# Shaping a Minibinder for Entamoeba Malate Dehydrogenase

Our target was malate dehydrogenase from Entamoeba.

Target sequence: MANIDSNKVWSRVNNDPNVESKPLHVLVTGAAGQIGYNLLFLIAHGLMFGPNQTVYLHLYDIMVEAMEGVKMELADCCFPLVKGVVASNKTEVAFKDVECAILVAGMPRKVGMERKELIGINTRIMKEQALALKNFANPHVRVLVVANPANTNALVVANNAGIDVKQITCLTRLDQNRAIAQIASKLNCKVEDVSDAFVWGNHSEKQCPDISHAVVQTSNGPKRVADLVEESWLESFNKTVQERGAKVIEMRKASSAASAAKAIVDHFRDWCLGTNKEKIVCMGVYSEGQYGIPKGIFFSMPVVCYGGEYHIVDDLKLDEHIKEMLKNSEEELIEEQKLETAFEEITQQSHVHD

Starting binder: DPEIEYFAELFLHVAWLILKEQSPDIPDTFDEFLDKLKEKGLYDQVKNKFEENFKSGNYSSLLSMFKDGEGFNEFIDSLKKFFS

Folding the sequences together gives this model.
Amino acid sequence: MANIDSNKVWSRVNNDPNVESKPLHVLVTGAAGQIGYNLLFLIAHGLMFGPNQTVYLHLYDIMVEAMEGVKMELADCCFPLVKGVVASNKTEVAFKDVECAILVAGMPRKVGMERKELIGINTRIMKEQALALKNFANPHVRVLVVANPANTNALVVANNAGIDVKQITCLTRLDQNRAIAQIASKLNCKVEDVSDAFVWGNHSEKQCPDISHAVVQTSNGPKRVADLVEESWLESFNKTVQERGAKVIEMRKASSAASAAKAIVDHFRDWCLGTNKEKIVCMGVYSEGQYGIPKGIFFSMPVVCYGGEYHIVDDLKLDEHIKEMLKNSEEELIEEQKLETAFEEITQQSHVHD
Amino acid sequence: DPEIEYFAELFLHVAWLILKEQSPDIPDTFDEFLDKLKEKGLYDQVKNKFEENFKSGNYSSLLSMFKDGEGFNEFIDSLKKFFS
């Protein structure tokens, strides 16, 4: 077996300071929303693709005036990496030739709503974006689905965009970042000293936090997190991480914005520029049967990124508690797919013979 | 108010996408569709519905439209008549 060059990054990115980069076309949908606003400025600062890769930003939203305001602020910042900005509520303009697509547009959840109540509407919004990718995007586009229901929406993209499933991911990195933050707080340590804390499954309250492989670096060497925490804390930790999105909504009266934007940057940076082979991160990816998760669903899994690609870590040993949590997450995803299908069928039937 | 407006417009955007597949009388762009609804006061009716549900915390009418699709189809049919 030929070795993969582990130092190779995604070929579209060039961070060599001695070579003028070709601007990378990056689409953010929902660009007038809070996530889009936070995200665009992080990308413009070079936090996603590195300090020497220039970008051309594509902004898509139905709120045209607000998008024009965002475009004005991007111009006023005088970012050297930003070589142009297009803002449009027309998919044939905003999606044209895009090479990275960050799909944020969707109806956010309000306090008092369950996430499943928005599935039909939001998967229909995602279907339009998927068809726009098919019709207008670069055929090698890399897609990150952020709009909830993120995992189910990624499957909508896979079914409609006409691109390889390996080009499509969904955002679960925020859940992993939350898990890392809770561990670091509990142990009073630096976040960068925590490794191999995972959050599997559906980006929902059925997500599966997993510290069984987690390690913290100490002055006395690496220690297993499981050896440093009580079982009662672990139960509290799981619930805190699973419910963190709802808690943020309760406290802010709005969905997570800045933390989501940062997680988006982490996701795309690692996917495109690589992690070292020892750094494992969580990404929502198309299952090919790993860990007994059925082929054909998008599921948060531990990956390493090298050779310009993500690679599922498929050899982790899971205890029975984690396996049960994975199954619950899988069952929720199957139910979400049934709700999406039912909405599609009901909304189409009044005009079948036209 | 900007949040209510955003919710209403996303909802209407989905309605427009579905209606375009059903009728040639539906405007070719969402901007035209929205302008016609604003002109006749229908946009304000949709916005007020979202405001009422968000204020009360009672989402029963929104739930029937989102969850099972039947209420959404009734809304779609009424808009189809409006544009016919």
């Amino acid at each position: 077996m030929a070795n993969i060059d582990s130092n190779k990054v995604w070929s579209r990115v060039n961070n060599d300071p001695n070579v003028e980069s070709k601007p990378l076309h990056v689409l953010v949908t929902g660009a007038a929303g809070q996530i889009g606003y936070n995200l665009l400025f992080l990308i413009a600062h070079g936090l996603m693709f590195g300090p020497n890769q220039t970008v051309y930003l594509h902004l898509y939203d139905i709120m045209v005036e607000a998008m024009e305001g965002v475009k004005m602020e991007l111009a006023d910042c005088c970012f050297p990496l930003v070589k142009g900005v297009v803002a449009s509520n027309k998919t044939e303009v905003a999606f044209k030739d895009v090479e990275c697509a960050i799909l944020v547009a969707g109806m956010p959840r309000k306090v008092g709503m369950e996430r499943k109540e928005l599935i039909g509407i939001n998967t229909r919004i995602m279907k339009e974006q998927a068809l726009a990718l098919k019709n207008f995007a670069n055929p090698h586009v890399r897609v990150l689905v952020v709009a909830n229901p993120a995992n189910t929406n990624a499957l909508v993209v896979a079914n409609n965009a006409g691109i390889d499933v390996k080009q499509i991911t969904c955002l679960t990195r925020l859940d992993q970042n939350r898990a890392i933050a809770q561990i670091a707080s509990k142990l009073n340590c630096k976040v960068e000293d925590v490794s191999d804390a995972f959050v599997w499954g559906n980006h929902s309250e059925k997500q599966c936090p997993d510290i069984s492989h987690a390690v913290v670096q100490t002055s006395n060497g690496p220690k297993r997190v499981a050896d440093l925490v009580e079982e009662s804390w672990l139960e509290s930790f799981n619930k805190t991480v699973q419910e963190r999105g709802a808690k943020v909504i309760e406290m802010r009266k709005a969905s997570s914005a800045a933390s989501a934007a940062k997680a988006i940057v982490d996701h795309f940076r690692d996917w495109c520029l690589g992690t070292n082979k020892e750094k494992i991160v969580c990404m929502g990816v198309y299952s090919e049967g790993q860990y007994g998760i059925p082929k054909g669903i998008f599921f948060s899994m531990p990956v390493v990124c090298y050779g310009g690609e993500y690679h599922i870590v498929d050899d982790l040993k899971l205890d029975e508690h984690i396996k049960e949590m994975l199954k619950n997450s899988e069952e929720e995803l199957i139910e979400e797919q049934k709700l999406e299908t039912a909405f599609e069928e009901i909304t189409q039937q009044s005009h079948v013979h036209d | 108010d900007p949040e209510i407006e955003y919710f209403a417009e996303l909802f209407l955007h989905v309605a427009w996408l579905i209606l375009k597949e059903q009728s040639p009388d539906i405007p070719d762009t969402f901007d035209e569709f929205l302008d016609k609804l604003k002109e006749k006061g229908l946009y304000d009716q949709v916005k007020n519905k979202f405001e009422e549900n968000f204020k009360s915390g009672n989402y029963s009418s929104l739930l029937s439209m989102f969850k099972d699709g039947e209420g959404f189809n009734e809304f779609i049919d009424s808009l189809k008549k409006f544009f016919s």

Every structure and every effect on binding described here was computed, and none was tested in an experiment.

## 1. Positions 54, 72 and 73

The first candidate changed the binder from F to Y at position 54, F to A at 72 and N to G at 73. On the target, F54 had touched K110, F72 had touched I121, F343 and T347, and N73 had hydrogen-bonded to the I346 backbone.

The set was predicted to be tolerated, without gain, so the starting design remained the parent, the best so far. Y54 still met K110, while A72 and G73 lost contact. New contacts elsewhere, including a hydrogen bond from binder Y6 to target D61, may have compensated.

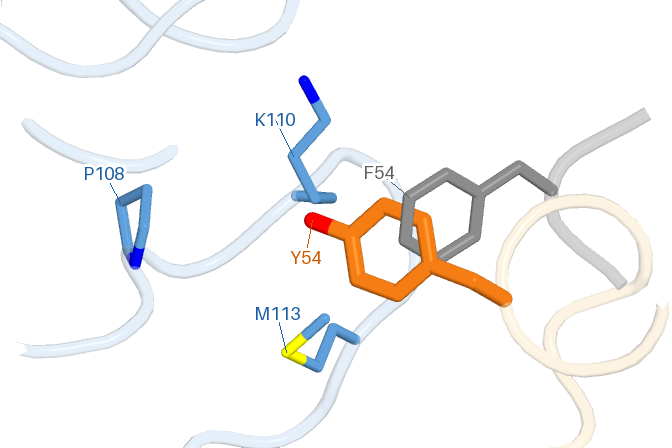
F to Y at position 54, with the old side chain gray, the new one orange, and target P108, K110 and M113 blue. In every panel, a dashed line is a polar contact in that particular model; some don't hold up in repeat predictions, and the text doesn't count them.

## 2. Positions 18, 54 and 73

Next came I to F at position 18, F to W at 54 and N to D at 73. The old residues had rested against target T347, K110 and I346, respectively.

This combination was predicted to be severely damaging. No reliable bound arrangement emerged, leaving no contacts to say whether added bulk or charge was responsible.

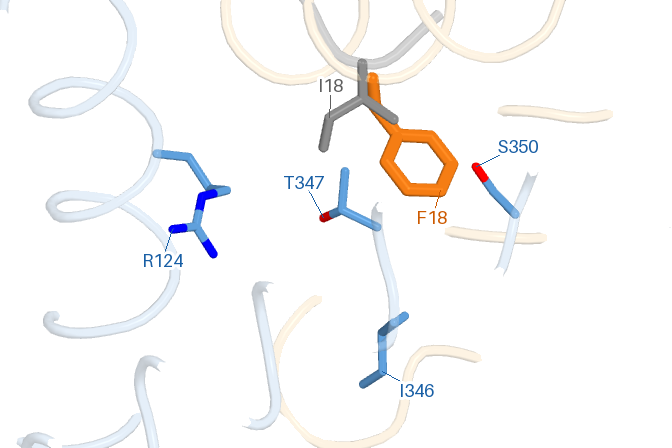
I to F at position 18, beside target R124, I346 and T347.

## 3. Positions 9, 59 and 76

Here we had E to N at position 9, Y to W at 59 and I to L at 76. E9 had only grazed target I62 and M63, and I76 had no lasting contact. Y59 had lain on target G112 and M113 and hydrogen-bonded to the V111 backbone.

The changes were predicted to boost binding greatly, and all three passed into the new parent. N9 settled against I62 and M63, and W59 traded the hydrogen bond for contact with target K110, while L76 stayed clear. The broader ring and the neutral amide plausibly fitted these loops better, though neither was tested alone.

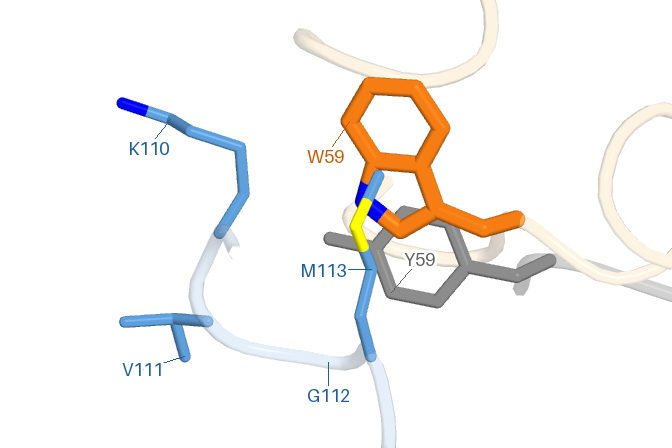
Y to W at position 59, with target K110, V111, G112 and M113.

## 4. Positions 3, 5 and 66

What about E to V at position 3, E to D at 5 and F to N at 66? E3 had formed a salt bridge with target K110, E5 had brushed target M63, and F66 had nestled among target M107, L118 and I121.

The candidate was a far poorer predicted binder. V3 and N66 made no lasting contact, and D5 remained peripheral. Giving up a charge pair and a hydrophobic contact together was the likely cost.

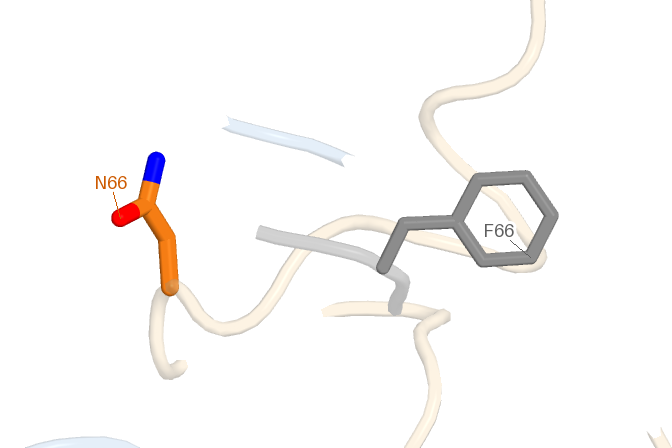
F to N at position 66, with the old binder laid onto the new pose and no target residue near enough to draw.

## 5. Positions 17, 65 and 73

This candidate carried L to F at position 17, M to F at 65 and N to H at 73. L17 had leaned on target E128, M65 had skimmed target F343, and N73 had bonded to the target's I346 backbone.

Together they were predicted to diminish binding. F17 additionally reached target L131, H73 kept the bond and added target Q349, and F65 found no partner. However, binder Y6 and L10 lost interactions with target G106, so the gains may have come at the expense of helix 1's fit.

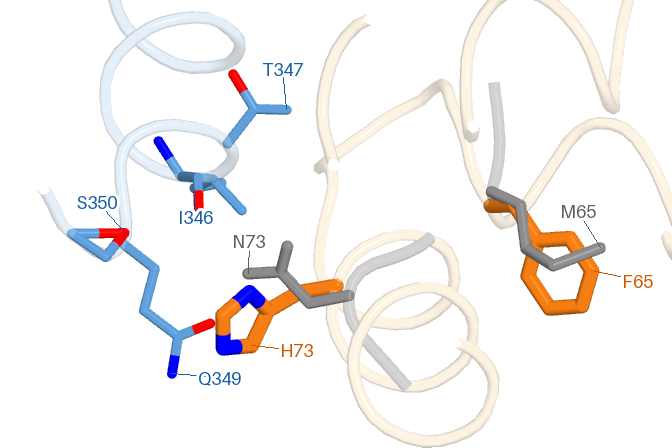
N to H at position 73 and M to F at 65, with target I346, T347 and Q349.

## 6. Positions 10, 54 and 73

Then came L to I at position 10, F to G at 54 and N to P at 73. L10 had sat among target I62, G106, M107 and I125, with F54 on target K110 and N73 on target I346.

These changes were predicted to be harmless but no better, and the parent stayed. I10 kept the same neighbors, P73 touched I346 without the hydrogen bond, and G54 let go of K110. That suggested the ring at 54 was dispensable here.

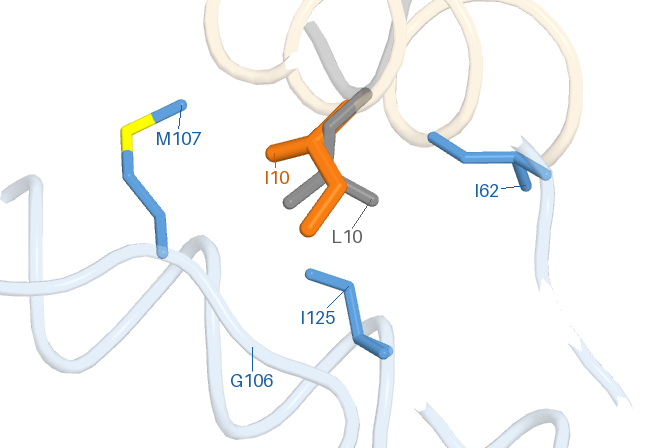
L to I at position 10, among target I62, G106, M107 and I125.

## 7. Positions 5, 10 and 73

N to P at position 73 returned, alongside E to L at 5 and L to T at 10. In the parent, N73 had bonded to target I346, E5 had grazed target M63, and L10 had contacted target I62, G106, M107 and I125.

The trio was predicted to be advantageous, and this candidate became the parent. T10 kept only M107, L5 stayed marginal, and P73 rested on I346. Elsewhere, binder F7 reached target M113, binder I18 reached target F343, and binder E21 regained a salt bridge with target R124, although binder F66 lost packing. A smaller residue at 10 may have let helix 1 reseat, but no change was isolated.

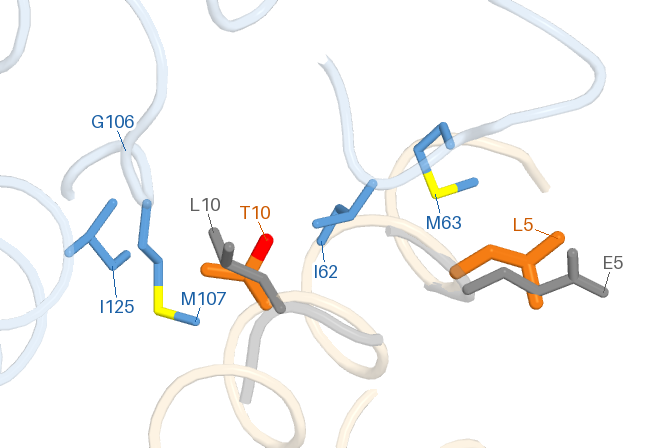
L to T at position 10 and E to L at 5, with target I62, M63, M107 and I125.

## 8. Positions 2, 7 and 61

The next changes were P to A at position 2, F to Y at 7 and S to G at 61. F7 had lain across target M107, P108, K110 and M113, while P2 and S61 had scarcely reached target M63 and E117, respectively.

Predicted binding was essentially unchanged, so the parent was retained. Y7 preserved the ring's contacts and hydrogen-bonded to the P108 backbone, and the other two stayed at the fringe. Perhaps that bond merely repaid the cost of taking a hydroxyl out of water.

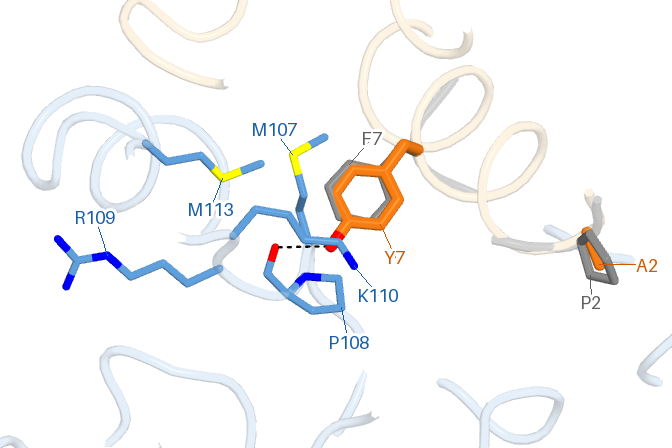
F to Y at position 7 and P to A at 2, with target M107, P108, K110 and M113.

## 9. Positions 14, 62 and 72

This time it was V to L at position 14, L to I at 62 and F to N at 72. V14 had touched target R124 and I125, and F72 target F343 and T347. Binder L62 had met target M113 and I121, its backbone bonding to target E117.

The set was predicted to be harmful. The new residues at 14 and 62 kept their partners, but N72 disengaged and binder P73 left target I346. Loosening helix 4 was a plausible cause, although alanine at 72 had been tolerated in the starting background.

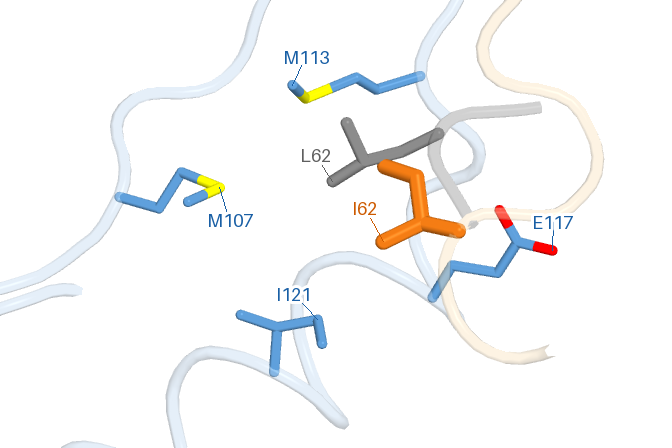
L to I at binder position 62, with target M107, M113, E117 and I121.

## 10. Positions 14, 72 and 76

Another candidate combined V to M at position 14, F to Y at 72 and L to A at 76. V14 had faced target R124 and I125, F72 had covered target F343 and T347, and L76 by then also touched T347.

Binding was predicted to diminish sharply. M14 added target I121, Y72 kept only T347, and A76 lost contact. Binder L62 and L63 also lost their backbone bonds to target E117, and L63 left I121, so the longer methionine may have displaced that loop.

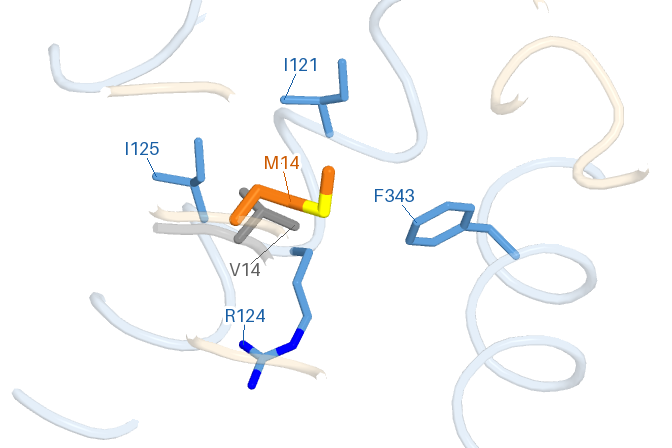
V to M at position 14, with target I121, R124, I125 and F343.

## 11. Positions 17, 54 and 72

What of L to H at position 17, F to M at 54 and F to H at 72? On the target, L17 had touched E128, F54 had touched K110, and F72 had spanned F343 and T347.

This was a much poorer predicted binder, with no trustworthy placement on the target. Putting polar histidines at two hydrophobic positions might have been responsible, but there were no contacts to check.

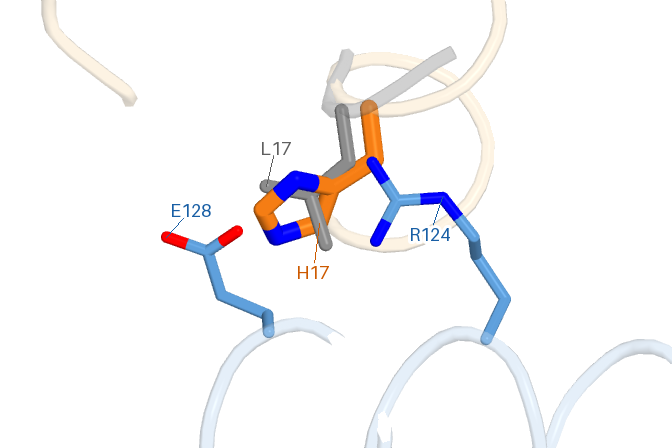
L to H at position 17, laid onto the parent's pose, with target R124 and E128.

## 12. Positions 10, 31 and 57

We then had T to V at position 10, D to Q at 31 and G to I at 57. T10 had touched target M107, D31 had hydrogen-bonded to target N89, and G57 had hardly met target V111.

The changes were predicted to be very harmful. V10 added target I62 and I57 pressed against V111, but Q31 lost N89, and the binder loop lost its backbone bonds to target E117. Glycine permits backbone shapes that isoleucine resists, so its replacement may have distorted the loop.

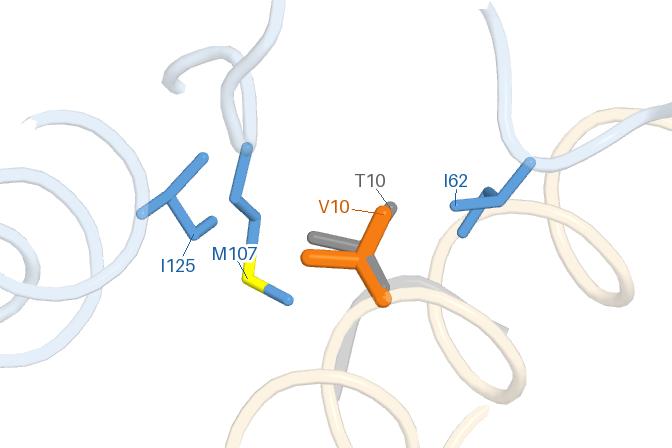
T to V at position 10, with target I62, M107 and I125.

## 13. Positions 21, 62 and 73

Here the changes were E to Y at position 21, L to D at 62 and P to Y at 73. E21 had paired with target R124, L62 had covered target M113 and I121, and P73 had met target I346.

They were predicted to damage binding badly, and the complex could not be modeled with confidence. Aspartate at 62 was one suspect, since it would put a negative charge against hydrophobic residues and near target E117.

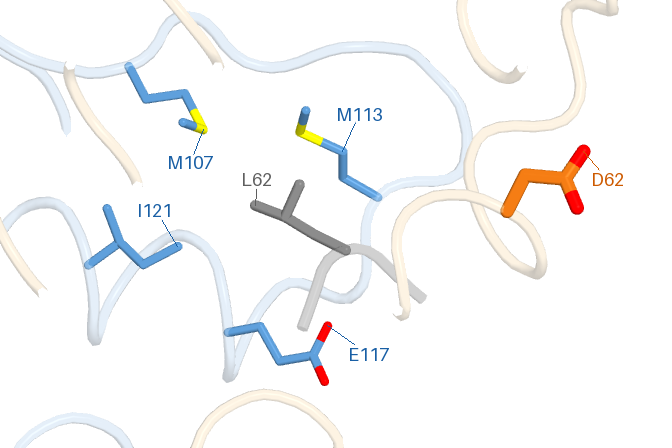
L to D at binder position 62, laid onto the parent's pose, with target M113, E117 and I121.

## 14. Positions 7, 17 and 63

Next were F to R at position 7, L to N at 17 and L to I at 63. F7 had spanned target M107, P108, K110 and M113, and L17 had touched target E128. Binder L63 had contacted target E117, I121 and F343.

The result was a poorer predicted binder. R7 bonded to the P108 backbone but lost K110 and M113, N17 stayed on E128, and I63 only brushed E117. Arginine's charge probably suited the lysine's neighborhood poorly, and isoleucine's branching near the backbone may have unsettled the loop.

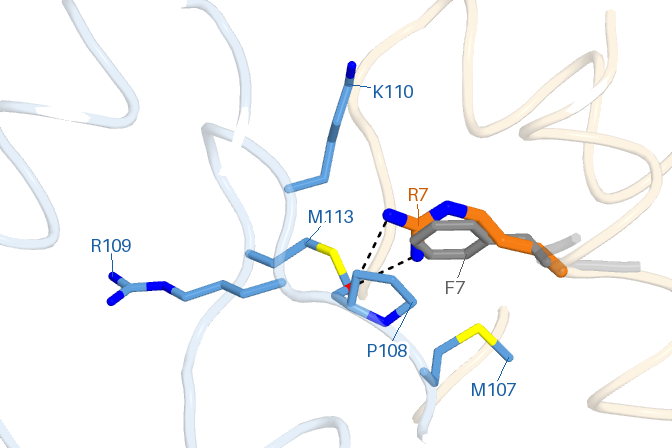
F to R at position 7, with target M107, P108, K110 and M113.

## 15. Positions 22, 30 and 72

This candidate brought Q to H at position 22, F to Y at 30 and F to L at 72. Q22 had hydrogen-bonded to the target's T347 backbone, F30 had no regular target partner, and F72 had lain on target F343 and T347.

The combination was predicted to be damaging. L72 held both partners and Y30 stayed off the interface, while H22 merely grazed target Q348. The lost hydrogen bond was the most visible explanation, though effects within the binder remained possible.

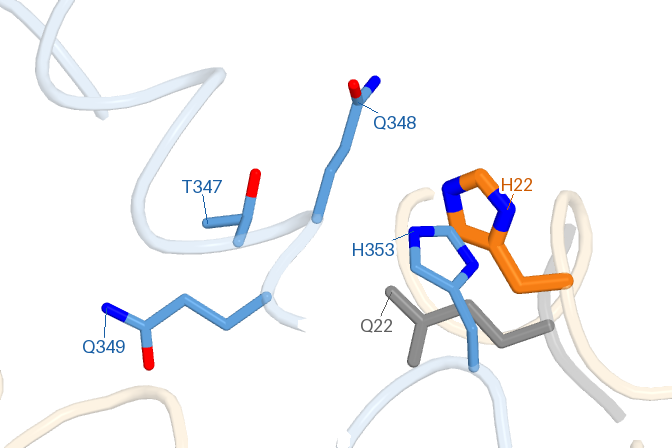
Q to H at position 22, with target T347, Q348 and Q349.

## 16. Positions 21, 62 and 63

Then we had E to M at position 21, L to V at 62 and L to R at 63. E21 had formed the salt bridge with target R124, and both leucines had touched target I121 while their backbones bonded to target E117.

These changes were predicted to diminish binding greatly, and no dependable pose was found. Removing the charge pair while pushing arginine toward a hydrophobic patch was a reasonable, unconfirmed explanation.

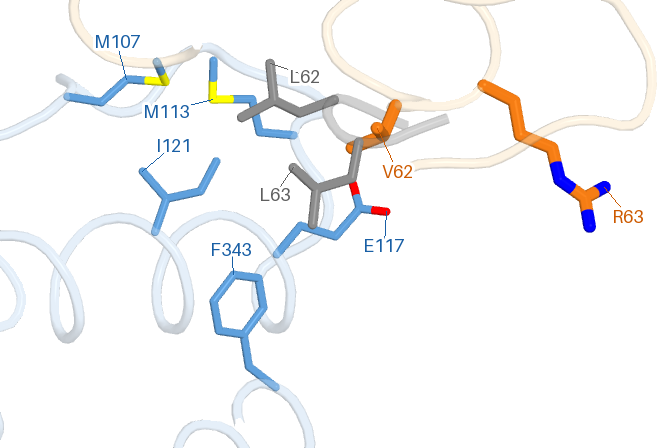
L to V at binder position 62 and L to R at 63, laid onto the parent's pose, with target M113, E117, I121 and F343.

## What the predictions favored

Candidate 7 was the best overall and a far better predicted binder than the start. It carried N9, W59 and L76 from candidate 3, plus L5, T10 and P73.

Final binder: DPEILYFANTFLHVAWLILKEQSPDIPDTFDEFLDKLKEKGLYDQVKNKFEENFKSGNWSSLLSMFKDGEGFPEFLDSLKKFFS

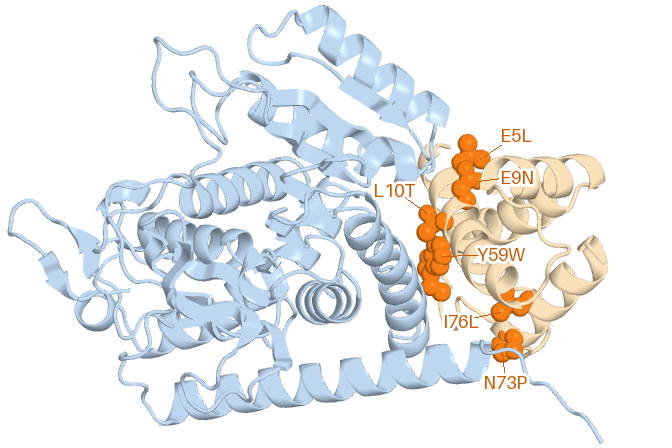
The final complex, with the target pale blue, the binder pale orange and the side chains that differ from the start as orange spheres.

Because changes came in groups, the lessons for single positions were inferences. Against the target loop from M107 to M113, the predictions favored aromatic rings: F or Y at binder position 7, and W at 59. Along helix 1, they favored neutral N9, small T10 and aliphatic residues at 14, 17 and 18. The favored polar links ran from binder E3, E21, Q22 and D31 to target K110, R124, T347 and N89, respectively.

Near target E117 and I121, the models preferred leucines at binder positions 62 and 63, with their backbone hydrogen bonds intact. Binder F72, P73 and L76 supplied nonpolar cover for target F343, I346 and T347, although position 72 had been more forgiving at the start.

The things to avoid were charge at 7, 62 or 63, polar replacements at 17 or 72, and extra bulk at 14 or 57. Added contacts did not improve predicted binding when the leucine loop lost its hold on the target.